# Designing a minibinder for a catechol 2,3-dioxygenase-like enzyme

The target is a catechol 2,3-dioxygenase-like lactoylglutathione lyase family enzyme from Betaproteobacteria.

Target sequence: MNPLSASSVTCMLPVKDLDRARRFYEDALGLEPLGAKPDGKFIYRCGGTELALFPKPEGTKAEHTAVSFRVDHISESVAALKKRGVRFADYDFPGLKTVEHVCVLGSEKAAWFEDPEGNILCLHEDIA

Starting binder: SKLKRLILFVEDEDGIREEEVEQDESETLADLKEEVGGRRIVAIAEFDENDNAKYYEIPPWLYI

Structure prediction before any mutation:
């Protein structure tokens, strides 16, 4: 028996200001809203998964990537999101450099950004 | 190609350690992490030919 192997995942993100966060996820990222739940969280469909925003007055203290969206053509996705007002991080360290906001991390390309609530988000594209 | 002298600031169970390496321009952060036994690199000092240092803090979400 594989208890959870066929189960889908819901990604849970804390937000300080649900209205501000909803504008970002809906208008900038273009996610499809599924609606509010009785406990106050707000749900989006995201591919074969769900992404949930829940109110938390202190927001996030996380210093890791909260969610990474898999995309087929990361440079096109970066360009599209920039037109919608998303600002991507740039890095130029010894051993890691972003070019047009995209860097290579071994087996994938990646691009980082934040939502207005301080959650660290990423796009990734698998390399062959 | 030209090697660059780096000091890698690495985190282990006893705190922050300094590890001096020479970087080939083709070496990635993943390659540098392997040179320090997989320890997390939290900062880098890069030295030019005149021994001037440039410092970089490595964001923790770059988990390579």
């Amino acid at each position: 028996m594989n208890p959870l192997s066929a189960s889908s995942v819901t990604c849970m993100l804390p937000v300080k200001d649900l209205d501000r966060a909803r504008r970002f996820y809906e208008d900038a990222l273009g996610l499809e809203p599924l609606g509010a739940k009785p406990d106050g969280k707000f749900i989006y469909r995201c591919g074969g998964t769900e992404l949930a925003l829940f109110p938390k007055p202190e927001g996030t203290k996380a210093e890791h990537t909260a969610v990474s969206f898999r995309v087929d053509h990361i440079s096109e996705s970066v360009a599209a999101l920039k037109k919608r007002g998303v600002r991507f991080a740039d890095y130029d360290f010894p051993g890691l450099k972003t070019v047009e906001h995209v860097c290579v991390l071994g087996s994938e390309k990646a691009a980082w950004f934040e939502d207005p609530e301080g959650n660290i988000l990423c796009l990734h594209e698998d390399i062959a | 190609s030209k090697l660059k002298r780096l000091i890698l600031f690495v985190e282990d169970e006893d705190g922050i350690r300094e590890e001096e390496v020479e970087q080939d321009e083709s070496e990635t952060l993943a390659d540098l992490k392997e040179e320090v036994g997989g320890r997390r690199i939290v900062a880098i000092a890069e030295f030019d030919e005149n021994d001037n240092a440039k410092y970089y803090e490595i964001p923790p979400w770059l988990y390579i």

All structures and effects described here are computed, not measured, with each predicted complex judged at its binding interface.

## Step 1: E46→I and L62→F

Problem: The binder's strand residue E46 rests on target P94, and its loop residue L62 lies against Y91, F93 and W112. What do E46→I and L62→F do?

Solution: The variant scores far below the start, which remains the working design. No reliable bound arrangement emerges, so the contacts cannot explain the loss.

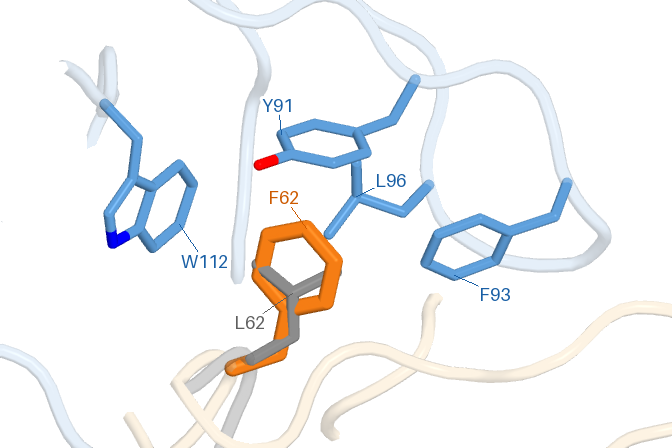
L62→F beside target Y91, F93, L96 and W112, with the old side chain gray, the new one orange and target residues blue. Only one of the repeated predictions is pictured each time, with dashes for its possible hydrogen bonds; some don't hold up in repeat predictions, and the text doesn't count them.

## Step 2: E13→A, W61→H and I64→N

Problem: In the binder's loops, E13 has no lasting target contact and I64 touches L105. W61 packs against target E63, H64, W112 and I120, hydrogen-bonds to Y91 and pairs backbones with E63. How do E13→A, W61→H and I64→N fare?

Solution: The score is essentially unchanged, and none is kept. H61 retains the hydrogen bonds and most of the packing, so a smaller ring seems sufficient. A13 stays clear of the target, and N64 lets go of L105.

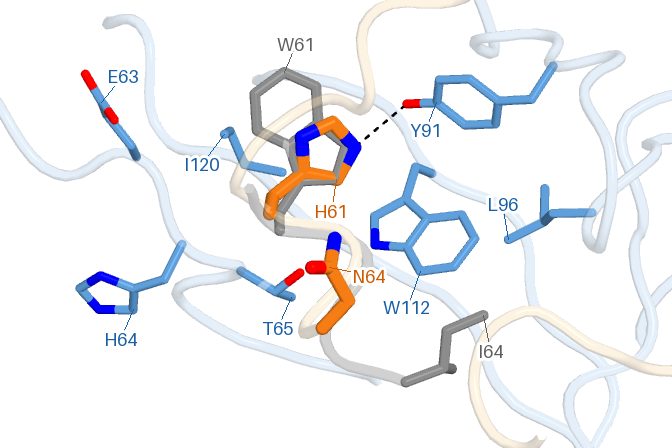
W61→H and I64→N with target E63, H64, Y91, W112 and I120.

## Step 3: T28→D and W61→H

Problem: Binder T28, in a loop, only grazes target G95, while W61 sits among E63, H64, Y91, W112 and I120. What follows from T28→D with W61→H?

Solution: The predicted effect is positive, and both mutations enter the working design. D28 packs against target L105 and hydrogen-bonds to the G106 backbone, as suits a carboxylate near a backbone amide. H61 behaves as in step 2, making this new anchor the likelier source of the gain.

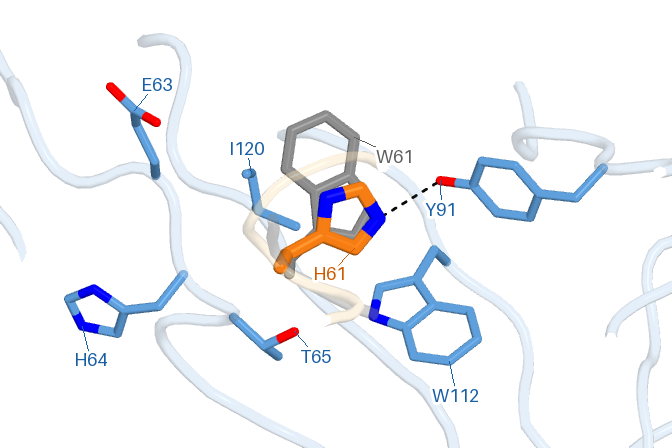
W61→H among target E63, H64, T65, Y91, W112 and I120.

## Step 4: L6→P and L32→Y

Problem: The binder's L6 meets target P94 from the first strand, and its helical L32 brushes P94 and G95. What is the effect of L6→P and L32→Y?

Solution: The pair is predicted to destabilize the complex greatly and is dropped. P6 loses hold of P94, and Y32 gains nothing. Proline lacks an amide hydrogen and may disrupt the strand, though the bulky tyrosine could also disturb the fold.

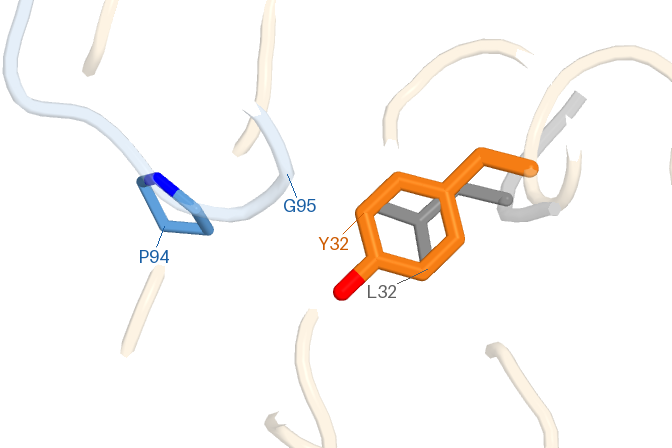
L32→Y near target P94 and G95.

## Step 5: L29→M and A30→R

Problem: In the binder's helix, L29 contacts target F93 and shares a backbone hydrogen bond with G95, while A30 skims L105 and G106. How do L29→M and A30→R compare?

Solution: The variant is inferior by the score and is set aside. M29 preserves the leucine's interactions and R30 reaches L105, so the contacts leave the decline unexplained.

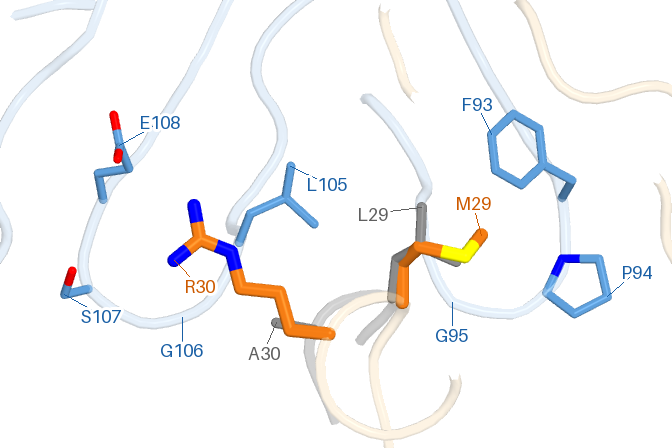
L29→M and A30→R alongside target F93, G95, L105 and G106.

## Step 6: I58→M and I64→G

Problem: Binder loop residues I58 and I64 lean on target F93 and L105, respectively. What happens with I58→M and I64→G?

Solution: The variant is predicted to bind more weakly, so the working design stands. M58 still meets F93, but G64 leaves L105. Losing that contact was tolerated in step 2, so the added flexibility of methionine or glycine may be the cost.

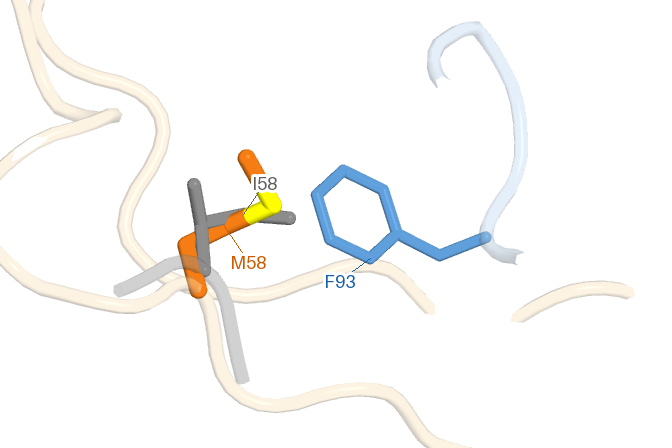
I58→M next to target F93.

## Step 7: E27→Q and H61→W

Problem: The binder's loop residue E27 has only glancing contact with target G95. H61 packs against H64, W112 and I120 and hydrogen-bonds to Y91 and the E63 backbone. What comes of E27→Q and H61→W?

Solution: The predicted effect is neutral, and neither is adopted. Q27 stays peripheral and W61 reproduces the histidine's contacts, suggesting again that either ring serves.

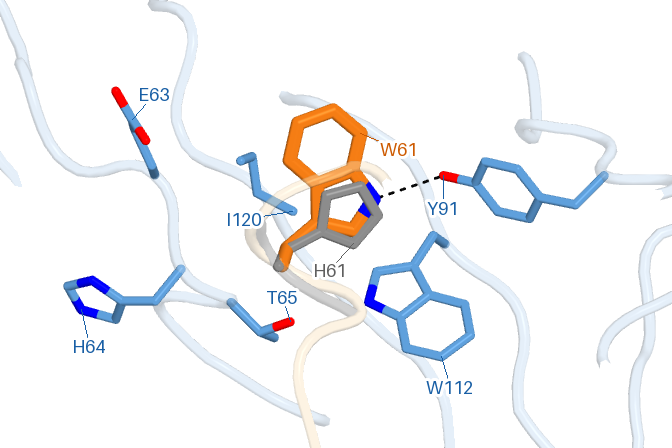
H61→W among target E63, H64, T65, Y91, W112 and I120.

## Step 8: Q23→M and P60→K

Problem: Q23, on the binder's second strand, now only brushes target P94 and G95, and loop residue P60 rests on E63. Where do Q23→M and P60→K lead?

Solution: The variant is superior by the score and becomes the working design. M23 settles against the nonpolar ring of target P94, while K60 keeps the packing on E63 and adds a salt bridge. Both are plausible gains, and their shares cannot be separated.

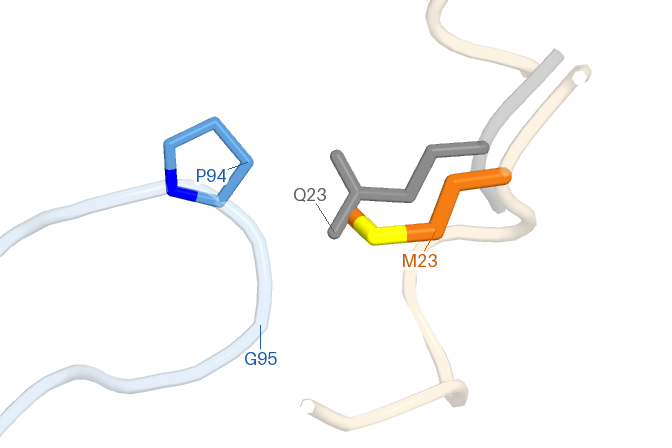
Q23→M beside target P94 and G95.

## Step 9: D28→S and I64→L

Problem: Binder D28 hydrogen-bonds to the backbone of target G106, and both D28 and I64 touch L105. How does the design respond to D28→S and I64→L?

Solution: It scores below the working design, and the mutations are discarded. L64 still reaches L105, but S28 merely grazes G95. The short, uncharged serine probably cannot replace the aspartate anchor.

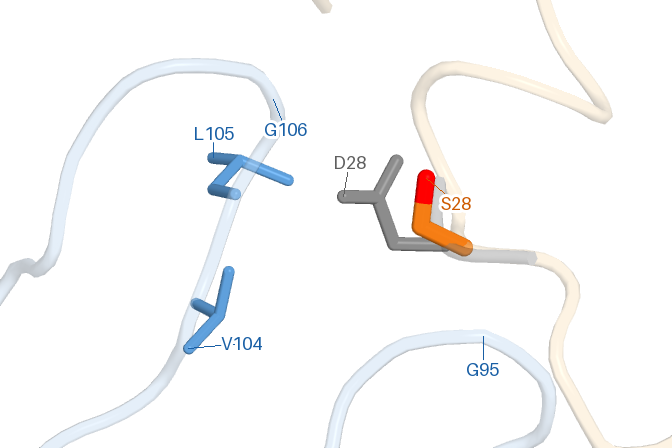
D28→S near target G95, V104, L105 and G106.

## Step 10: Y56→L and L62→M

Problem: The binder's strand residue Y56 covers target F93 and P94, and L62 nestles among Y91, F93, L96 and W112. What do Y56→L and L62→M bring?

Solution: The predicted effect is strongly negative, and both are rejected. M62 keeps its partners, but L56 loses its own and the binder shifts. Binder F9 moves onto F93 and P94, and R40 forms a salt bridge with target E63, while L6, M23 and D28 lose their packing. The broad tyrosine ring may help set the binding orientation.

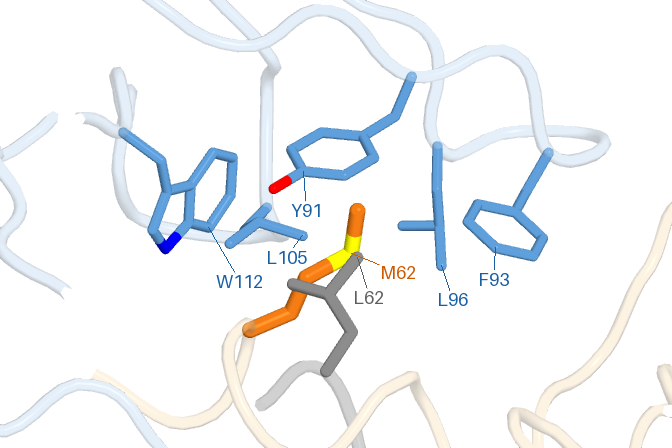
L62→M with target Y91, F93, L96, L105 and W112.

## Step 11: A30→M, K60→G and L62→S

Problem: Binder A30 skims target L105 and G106, K60 pairs with E63, and L62 contacts Y91, F93, L96 and W112. What results from A30→M, K60→G and L62→S?

Solution: The variant is far inferior by the score and goes no further. Its placement on the target is uncertain. Glycine cannot form the salt bridge and serine offers little to a hydrophobic patch, so the loop plausibly loses its grip.

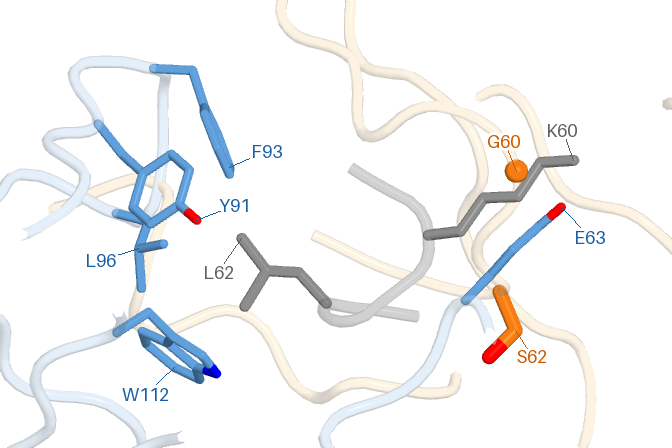
L62→S and K60→G, overlaid on the working design's pose, with target E63, Y91, F93, L96 and W112.

## Step 12: D28→S, L29→V and K60→Y

Problem: The binder's D28 holds target L105 and G106, L29 meets F93 and G95, and K60 forms a salt bridge with E63. How do D28→S, L29→V and K60→Y perform?

Solution: They are predicted to destabilize the complex severely and are not retained. V29 adds packing on target G95 and L96, and Y60 touches E63 and H64. However, both the G106 hydrogen bond and the salt bridge vanish, which probably outweighs the extra packing.

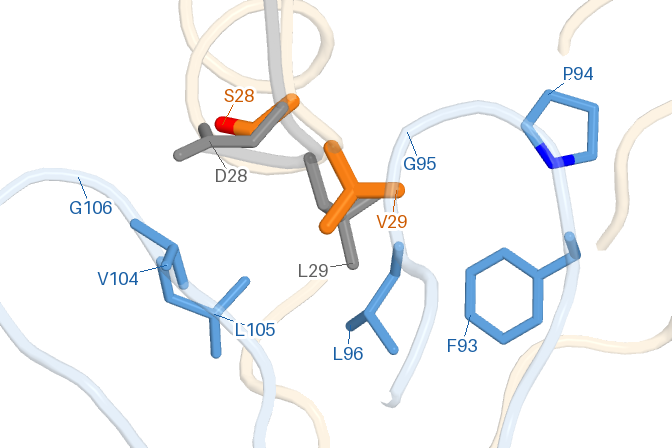
L29→V and D28→S beside target F93, G95, L96, L105 and G106.

## Step 13: M23→Y, D28→T and I58→V

Problem: Binder M23 lies on target P94, D28 on L105 and G106, and I58 on F93. What changes with M23→Y, D28→T and I58→V?

Solution: The variant is predicted to bind more weakly and is passed over. Y23 and V58 keep their partners, whereas T28 only brushes G95, V104 and G106. As with serine, the missing aspartate anchor is the likeliest cause.

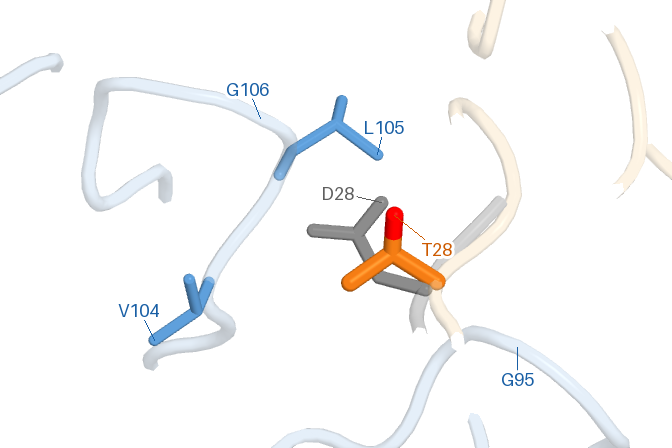
D28→T near target G95, V104, L105 and G106.

## Step 14: L29→Q and A30→D

Problem: On the binder's helix, L29 contacts target F93 and the G95 backbone, and A30 lies at the fringe of L105 and G106. What do L29→Q and A30→D do here?

Solution: The variant scores far below the working design, which stays. Q29 and D30 gain hydrogen bonds to the backbones of target P94 and G106, while binder I64 leaves L105. Burying polar groups beside F93, L96 and L105 may cost more than those bonds repay, and D30 could repel the binder's own D28.

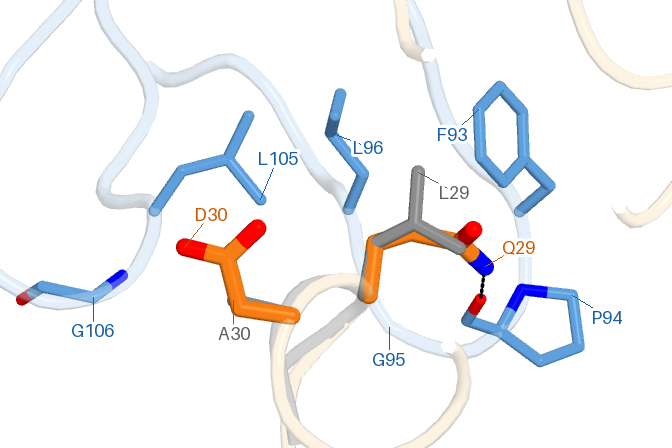
L29→Q and A30→D with target F93, P94, G95, L96, L105 and G106.

## Step 15: L29→I and L62→F

Problem: Binder L29 and L62 both touch target F93, with L29 also bonded to G95 and L62 reaching Y91, L96 and W112. How do L29→I and L62→F fare?

Solution: The predicted effect is sharply negative, and neither is carried forward. I29 adds packing on G95, L96 and L105 and F62 keeps the leucine's partners, so no lost contact explains it. Phenylalanine, also present in step 1, may crowd its site, and β-branched isoleucine may suit the helix poorly.

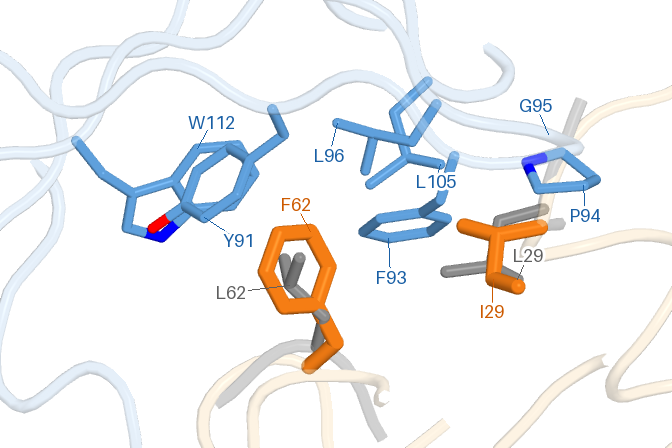
L62→F and L29→I among target Y91, F93, G95, L96, L105 and W112.

## Step 16: I58→V, L62→V and I64→N

Problem: In the binder's terminal loop, I58 touches target F93, L62 touches Y91, F93, L96 and W112, and I64 touches L105. What is the effect of I58→V, L62→V and I64→N?

Solution: The variant is predicted to bind more tightly, and all are kept. V58 stays on F93, V62 gives up only F93, and N64 releases L105. Meanwhile, binder L29 packs against G95 and L105, and H61 gains a backbone hydrogen bond to T65. Smaller hydrophobic side chains may let the loop seat better, though no mutation is isolated.

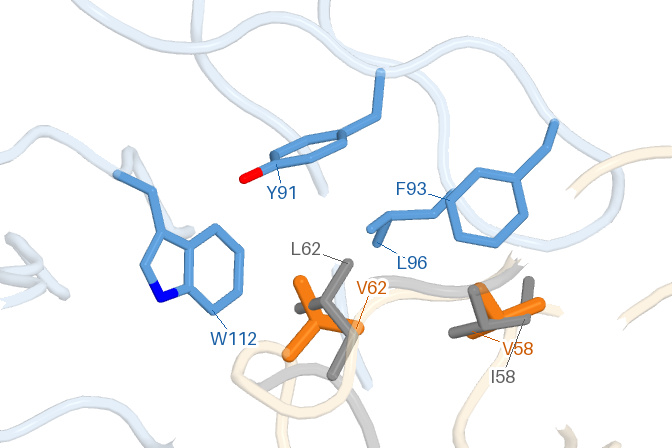
L62→V and I58→V beside target Y91, F93, L96 and W112.

## What this target wants from a binder

The best design comes from step 16 and scores far above the start. It carries Q23→M, T28→D, I58→V, P60→K, W61→H, L62→V and I64→N.

Final binder: SKLKRLILFVEDEDGIREEEVEMDESEDLADLKEEVGGRRIVAIAEFDENDNAKYYEVPKHVYN

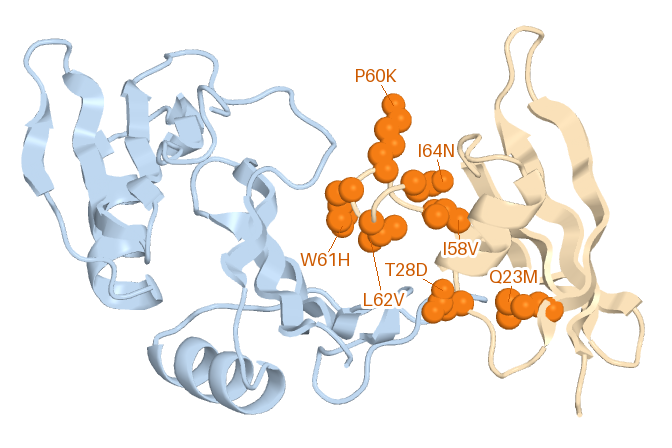
The final complex, with the target pale blue, the binder pale orange and side chains that differ from the start as orange spheres.

The predictions favor a largely nonpolar cradle for the target's Y91–L96 loop. Binder L6, M23, I44, E46 and Y56 surround P94, while Y56, V58 and P59 cover F93. Leucine is favored at binder position 29, whose backbone bonds to G95, and aspartate at 28, where it reaches the G106 backbone.

In the binder's terminal loop, the predictions favor lysine at 60 opposite target E63, and histidine or tryptophan at 61 to pack against H64, W112 and I120 and hydrogen-bond to Y91. A compact hydrophobic residue suits 62, facing Y91, L96 and W112, and binder Y63 adds packing on T65 and W112. Position 64 can be polar.

Because mutations come in groups, the cautions are tentative. The predictions disfavor proline at binder position 6, serine or threonine at 28, replacing L29 or Y56, losing the charge of K60, and phenylalanine, methionine or serine at 62.